# Substitutions in a minibinder against a MobA-like protein

The target is a MobA-like NTP transferase domain-containing protein from Gammaproteobacteria.

Target sequence: MASLSQLVALVLAAGSSRRFGSDKRLARLSDGRTLLAASFENAHNVFFDVRVVLRLEDEPSHLGLPTDGKVVRSTRSGEGMAHSLAAGVSAVLDSNALAIAVLLGDMPRIDSATLRALARLSTADNIVVPSQNGKRGHPVIFGRNFWPELLVLQGDTGARDLLLRHPHHVIEVAVPDAGIHLDIDHPDRLEQ

Starting binder sequence: MTLKIKILSEGLSEEEKEERDKALVKLAKRIMAKKGASKDPITIKLEGEDGDYGVFLPYTPSFKEDVEEALKEETNPAAKKFLEEVLEELDKQ

This is the structural model for those sequences.
């Protein structure tokens, strides 16, 4: 059984903003928060232990993150999301957490009810993934037994391939939350 | 074939919801371990004050028997009630 105190939320925020035209982590939503701060706060409202993966050069306060936040540095952020995820998992190996919830720093619209539903179904031996209208989304919660495989992922499809290798450990959860699909990858989406 | 089983969870404590969800996960693990399981899902939809969500399980011809076996092994009252409700909803199909 995984309670919220036994989960770590990992917000991946070291990726590029190529399609956005500027550093999208600093773009502001209609409520005044930066994109990254909103995504981080949504995780922090549910999970007790929230970590953010940043580039080596990033300054958390300049990104709208709290000064007491737990930061993980990705030294290989230019090599894709798999390296950022591996860095985050490495940072929590010595914790007592049973699972890690992997969130993206550009998805500010995921409902707290969705996050809580996924967390309640998590164990050390399963992978929990949300879906809506037949399409899987984010976040994905990886039980601790799968962390060794997360540490060695390569490329941008590695996490999807991990799910395909373990179909009997994947619990797909239908949620009424379109926010599980809504990444902000263009300025037009800031008001969505 | 897609079967939808709706389970109401109004009035459960947080501990009761946790025990129900553990029973659902144990049932899922039992069913997913079987060879020959269909990719056609059974959806167990949990409805309640925290919002609705559903869990997809692969359909097998022995699904009812698997729930009955899980019920025999279960000792927690909230978990047993959940499994009993799944069986009741199956019988309505």
């Amino acid at each position: 059984m995984a309670s919220l105190s036994q989960l770590v939320a990992l917000v991946l925020a070291a990726g590029s903003s190529r399609r956005f035209g500027s550093d999208k982590r600093l773009a502001r939503l209609s409520d005044g928060r930066t994109l990254l701060a909103a995504s981080f706060e949504n995780a922090h409202n549910v999970f007790f232990d929230v970590r953010v993966v940043l580039r080596l050069e990033d300054e958390p306060s300049h990104l709208g993150l709290p000064t007491d936040g737990k930061v993980v540095r990705s030294t290989r952020s230019g090599e894709g999301m798999a390296h950022s995820l591996a860095a985050g998992v490495s940072a929590v190996l010595d914790s007592n957490a049973l699972a890690i919830a992997v969130l993206l720093g550009d998805m500010p619209r995921i409902d707290s009810a969705t996050l809580r539903a996924l967390a309640r179904l998590s164990t050390a031996d399963n992978i929990v993934v949300p879906s809506q209208n037949g399409k899987r989304g984010h976040p994905v919660i990886f039980g601790r037994n799968f962390w060794p495989e997360l540490l060695v992922l390569q490329g941008d499809t590695g996490a999807r391939d991990l799910l395909l290798r373990h179909p009997h450990h994947v619990i797909e959860v239908a949620v009424p939350d379109a926010g599980i699909h809504l990444d902000i990858d263009h300025p037009d989406r800031l008001e969505q | 074939m897609t079967l939808k089983i709706k389970i109401l969870s109004e009035g459960l404590s947080e501990e009761e919801k946790e025990e129900r969800d553990k029973a659902l996960v144990k049932l899922a693990k039992r069913i997913m371990a079987k060879k020959g399981a269909s990719k056609d899902p059974i959806t167990i939809k949990l409805e309640g004050e925290d919002g609705d969500y559903g869990v997809f399980l692969p359909y097998t011809p022995s699904f009812k028997e698997d729930v009955e076996e899980a019920l025999k092994e279960e000792t927690n009252p909230a978990a047993k009630k959940f499994l009993e409700e799944v069986l009741e909803e199956l019988d309505k199909q």

All structures and binding outcomes here are computed predictions, not measurements.

## The third strand and a nearby loop

How should a binder mutant with Glu49→Asp and Phe56→Tyr rank against its parent, the best design so far (here, the starting binder)?

Result: Above it in predicted binding, so this mutant becomes the parent. On the binder's third strand, Tyr56 keeps phenylalanine's backbone hydrogen bond to target Glu172 and its packing against target Glu172 and Ala174. In the loop, Asp49 grazes target Arg120, whereas Glu49 had no steady partner. Binder Asp50 also gains target Ala113, while binder Val25 loses target Ile171. This comparison cannot credit either substitution alone.

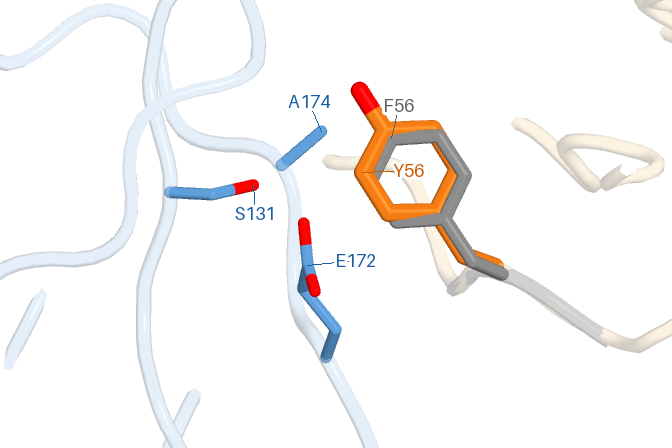
Phe56→Tyr, with the old side chain gray, the new one orange, and target Ser131, Glu172 and Ala174 blue. Here and below, any dashes link polar atoms that lie close in one sampled model; the text goes by what most predictions agree on, which may be fewer bonds.

Do Tyr53→His, Gly54→Ser and Tyr56→Phe make the binder less effective?

Result: Yes, it is predicted to be less effective. In the parent, Tyr53 lies against target Ala117 and Val173, and Gly54 forms a backbone hydrogen bond with target Ala174. The mutant has no reliable pose. A smaller, more polar ring may suit that nonpolar patch poorly, or serine may crowd the paired strands.

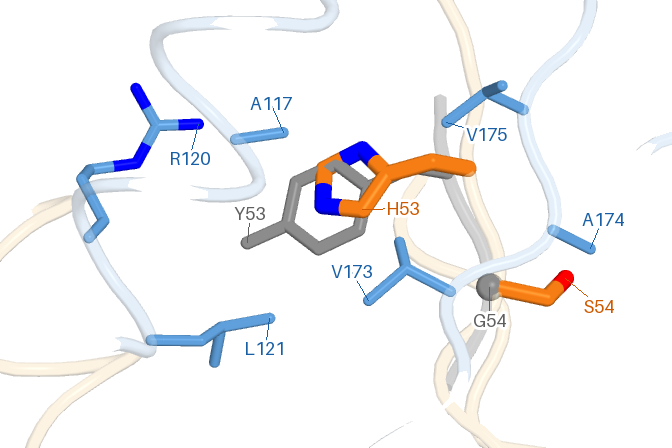
Tyr53→His and Gly54→Ser, with target Ala117, Leu121, Val173 and Ala174.

## The first helix and the strand pairing

Is binding increased, decreased or unchanged by Leu24→Lys and Gly54→Tyr?

Result: Predicted binding is greatly decreased. The mutant cannot be placed with confidence, so any explanation is an inference. Lysine puts a charge where Leu24, on the binder's first helix, brushed target Leu121, and tyrosine adds bulk where Gly54 met the target's backbone.

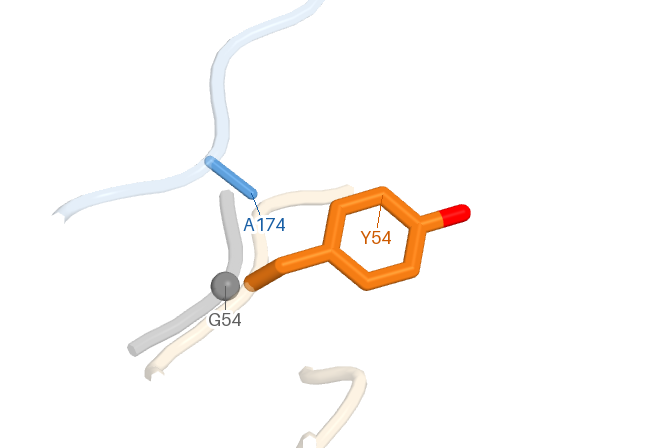
Gly54→Tyr laid onto the parent's pose, with target Ala174.

Where does a mutant with Asp21→Tyr and Lys22→Val rank against the parent?

Result: Far below it in predicted binding. In the parent's helix, Asp21 forms a salt bridge with target Arg120 and rests on target Leu121, while Lys22 lies against target Met1. No dependable pose emerges for the mutant. Losing the charge pair is a plausible cause, though valine may contribute.

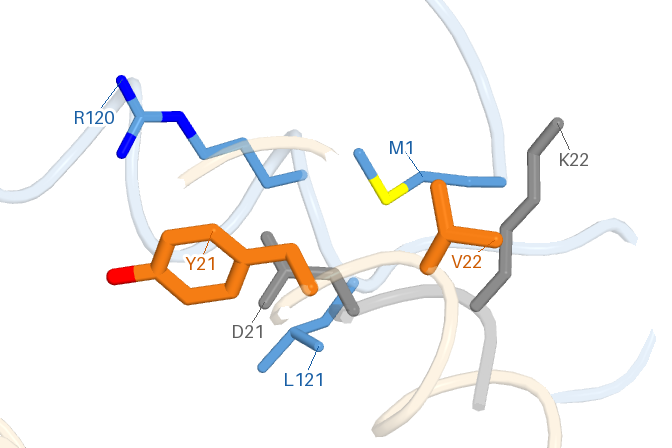
Asp21→Tyr and Lys22→Val, with target Met1, Arg120 and Leu121.

Do Leu24→Ile, Val25→Leu and Gly54→Gln weaken binding?

Result: Yes, predicted binding is much weaker. The parent's Val25 sits against target Met1 and Leu121, but the mutant's contacts are uncertain. Both helix substitutions remain hydrophobic, which casts suspicion on glutamine at the strand pairing without proving it responsible.

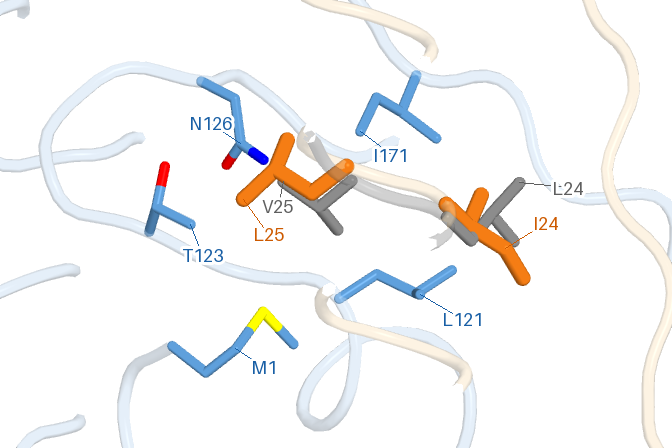
Val25→Leu and Leu24→Ile laid onto the parent's pose, with target Met1, Leu121 and Ile171.

How should the effect of Lys17→Pro and Val25→Asp on binding be classified?

Result: As a large predicted decrease. No trustworthy pose is found. Binder Lys17 only skimmed target Arg120, but proline can disrupt a helix. Aspartate would also bring a charge against the nonpolar target side chains that Val25 covered. Either could explain the loss.

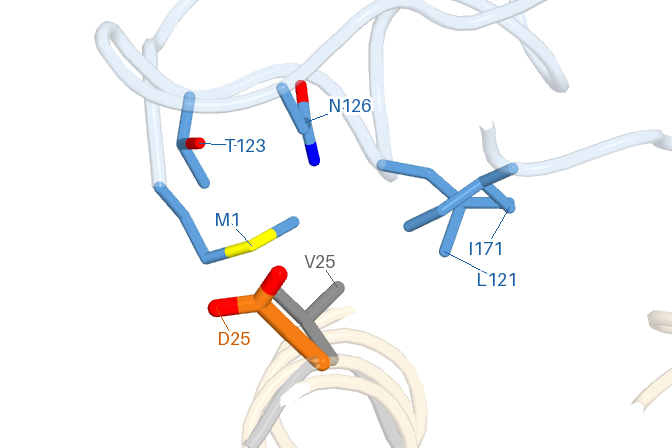
Val25→Asp laid onto the parent's pose, with target Met1, Leu121 and Ile171.

How does the Glu18→Lys mutant rank against the parent?

Result: About level in predicted binding, and the substitution is not kept. Both side chains make only glancing contact with target Arg120, so this helix position seems too peripheral for a charge reversal to matter.

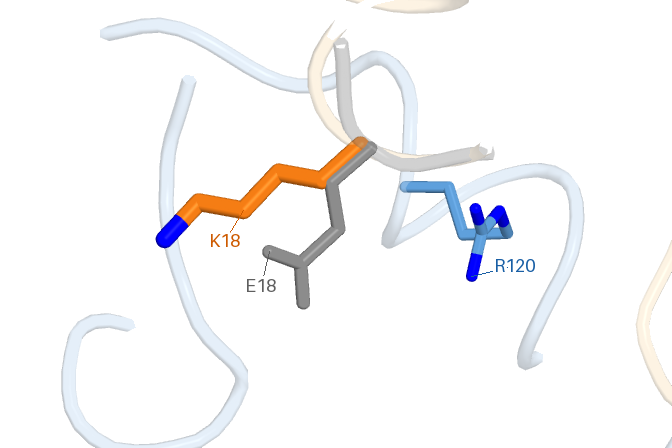
Glu18→Lys, with target Arg120.

Does Val25→Met make the binder less effective?

Result: No, it is predicted to be more effective, and this mutant becomes the parent. Met25 keeps valine's contacts with target Met1 and Leu121 and also reaches target Ile171, as binder Met32 now does. The longer, flexible side chain probably fills this hydrophobic patch more fully.

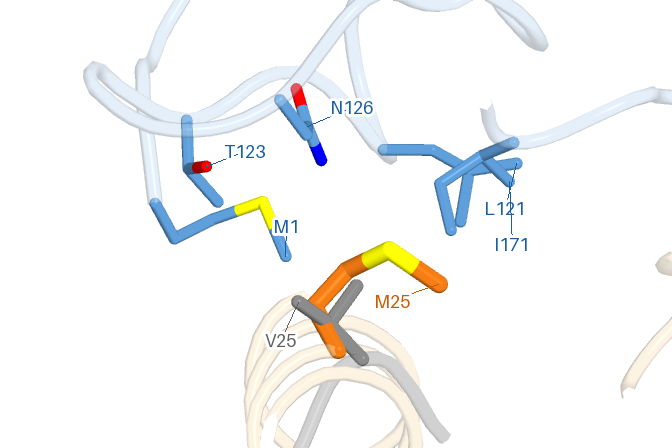
Val25→Met, with target Met1, Leu121 and Ile171.

## Around target Ala117 and Arg120

Do Glu18→Asp and Tyr53→Trp increase binding, decrease it or leave it unchanged?

Result: They greatly decrease predicted binding. In this parent Tyr53 touches target Ala117, Leu121 and Val173, whereas Trp53 retains only Leu121. Binder Asp18 has no steady contact, binder Lys17 and Asp49 lose target Arg120, and binder Asp50 loses target Ala113. Since position 18 tolerated lysine, an oversized ring at 53 is the likelier cause.

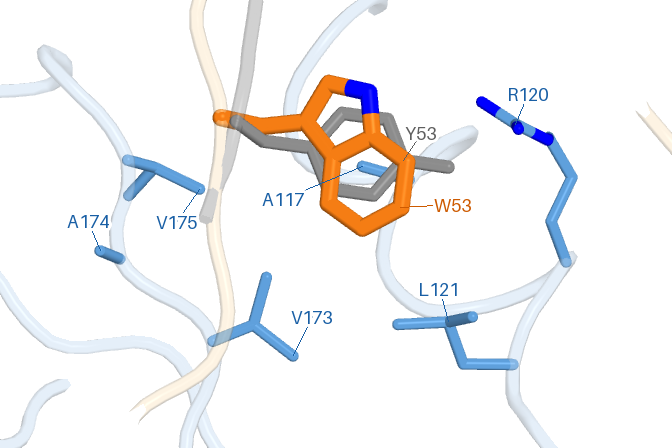
Tyr53→Trp, with target Ala117, Arg120, Leu121 and Val173.

Where does the Asp49→Glu mutant stand relative to the parent?

Result: Below it in predicted binding. The parent's Asp49 now forms a salt bridge with target Arg120. Glu49 finds no lasting partner, and binder Asp50 loses target Ala113. The charge is the same, so the shorter side chain appears to suit this loop's geometry.

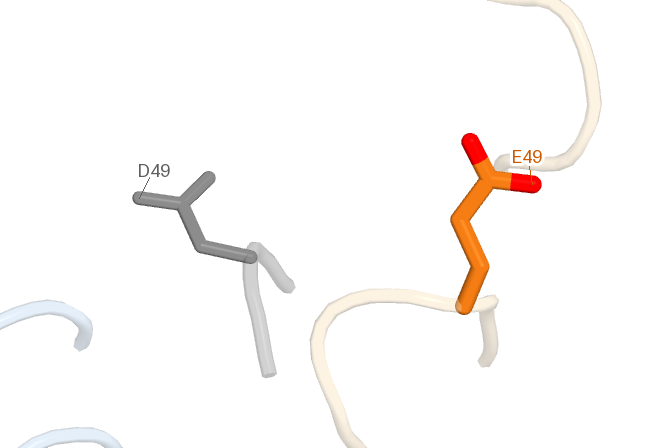
Asp49→Glu, with the parent laid onto the mutant's pose and no target residue near enough to draw.

## Helix and strand along target His168 to Ala174

Does Met32→Tyr weaken binding?

Result: No, predicted binding is about the same, and the parent keeps methionine. Tyr32 still rests on target His168, but lacks methionine's hydrogen bond to that residue and its contact with target Ile171. Those contacts may matter little, or the ring may compensate.

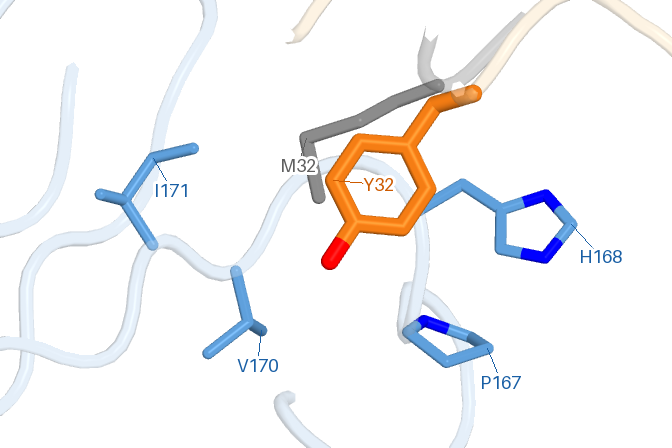
Met32→Tyr, with target Pro167, His168, Val170 and Ile171.

What effect do Ile5→Leu, Met25→Val and Tyr56→His have on binding?

Result: Predicted binding is increased, and all three pass into the new parent. His56 preserves tyrosine's contacts and adds a hydrogen bond to target Ser131. Val25 touches the same target residues as methionine did, including Ile171, while position 5, on the binder's first strand, has no steady target contact before or after. Binder Val55 gains target Ile171, and binder Met32 trades that residue for target Val170. The binder's loop loses its salt bridge to target Arg120 and its contact with target Ala113. The new hydrogen bond may help, but no substitution is isolated.

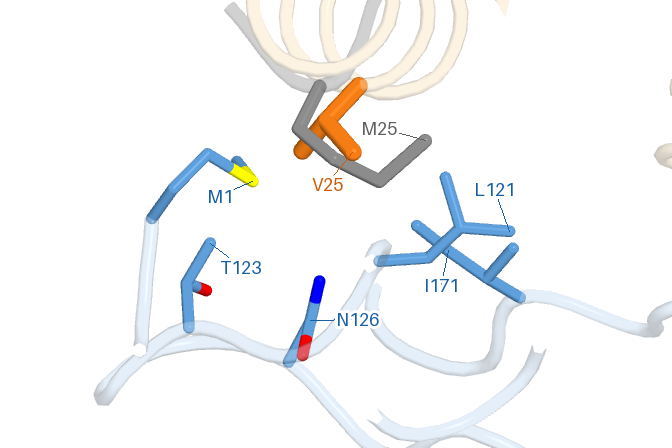
Met25→Val, with target Met1, Leu121 and Ile171.

How should a mutant with Leu24→Phe, Val25→Leu and Ala28→Pro be ranked?

Result: Far below the parent in predicted binding. The parent's Leu24 and Ala28 lightly touch target Leu121 and Ile171, respectively, beside Val25. The mutant's placement is unresolved. Proline may distort the helix, and the larger side chains may crowd its binding face.

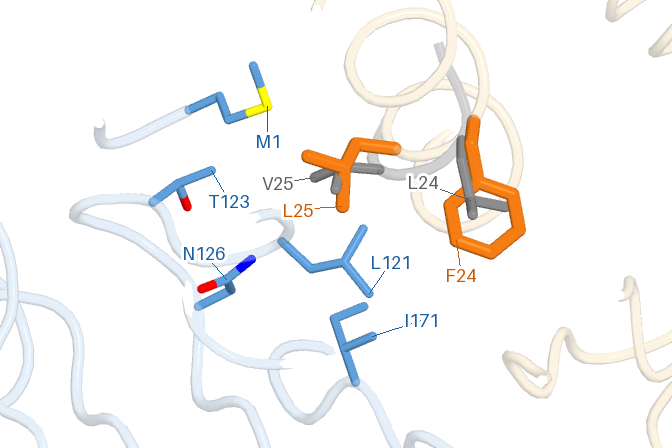
Val25→Leu and Leu24→Phe, with target Met1, Leu121 and Ile171.

## Around target Leu121

Is the binder less effective with Lys35→Gly and Tyr53→His?

Result: Yes, it is predicted to be far less effective. Binder loop position 35 still grazes target His168. His53 keeps target Ala117 and Val173 but loses Leu121. The pose shifts, separating binder Val55 from target Ile171 and binder His56 from target Ser131. Both His53 mutants fare worse, suggesting that tyrosine fits better, though glycine could also loosen the loop.

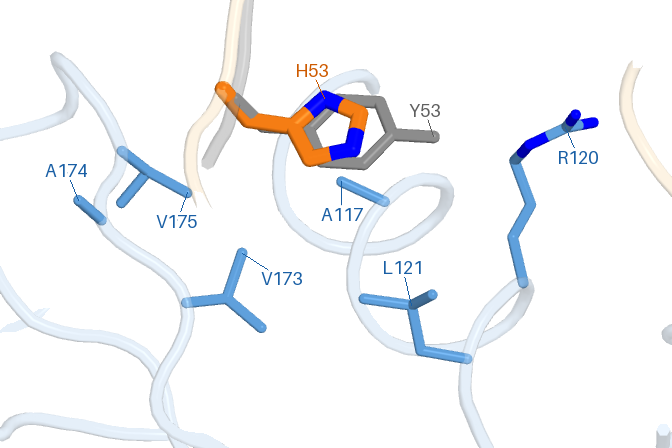
Tyr53→His, with target Ala117, Leu121 and Val173.

Is binding increased, decreased or unchanged by Asp21→His?

Result: Predicted binding is greatly decreased. The mutant has no convincing pose. Histidine is bulkier and cannot supply the negative charge that paired with target Arg120, so this lone substitution points to Asp21 as an anchor.

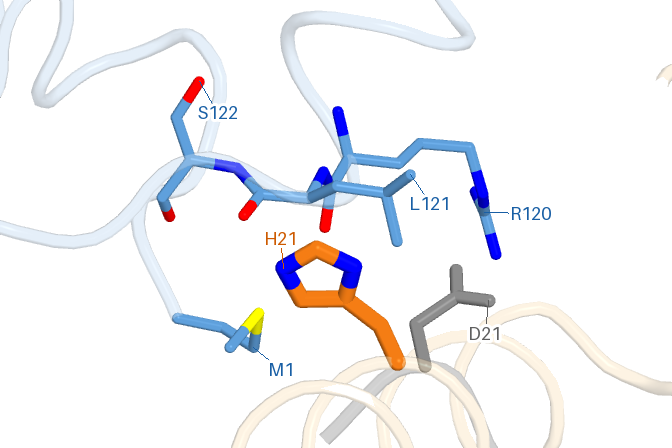
Asp21→His laid onto the parent's pose, with target Met1, Arg120, Leu121 and Ser122.

## The whole interface

The best design is the Ile5→Leu, Met25→Val, Tyr56→His mutant, whose predicted binding is far better than the starting binder's and whose modelled interface is confident. Its net substitutions are Ile5→Leu, Glu49→Asp and Phe56→His.

Final binder sequence: MTLKLKILSEGLSEEEKEERDKALVKLAKRIMAKKGASKDPITIKLEGDDGDYGVHLPYTPSFKEDVEEALKEETNPAAKKFLEEVLEELDKQ

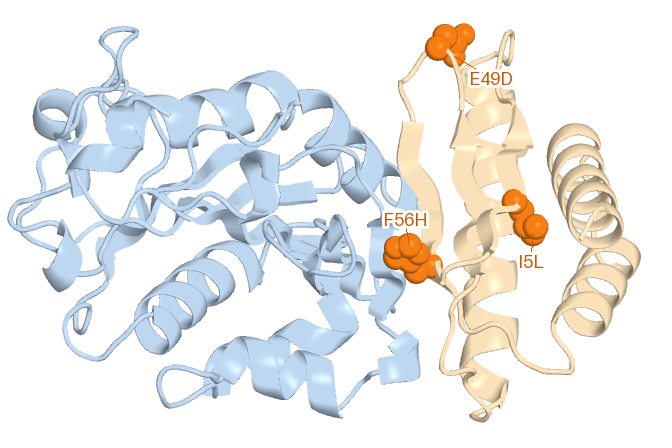
The final complex, with the target pale blue, the binder pale orange, and side chains that differ from the start as orange spheres.

On the binder's helix, the predictions favor aspartate at 21, facing target Arg120. Untested salt bridges also join binder Glu14 to that arginine and binder Lys29 to target Asp125. Position 25 suits hydrophobic valine or methionine against target Met1, Leu121 and Ile171, while positions 18 and 32 tolerate some change. In the loop, aspartate is favored over glutamate at 49, although its salt bridge is absent from the final model.

On the binder's strand, the predictions favor tyrosine at 53 over target Ala117, Leu121 and Val173, glycine at 54 where the backbones pair, and a ring at 56, where the best design's histidine reaches target Ser131.

They argue against replacing binder Asp21. Less certainly, because these substitutions came with others, they disfavor histidine or tryptophan at 53, a side chain at 54, charges at 24 or 25, and proline within the helix.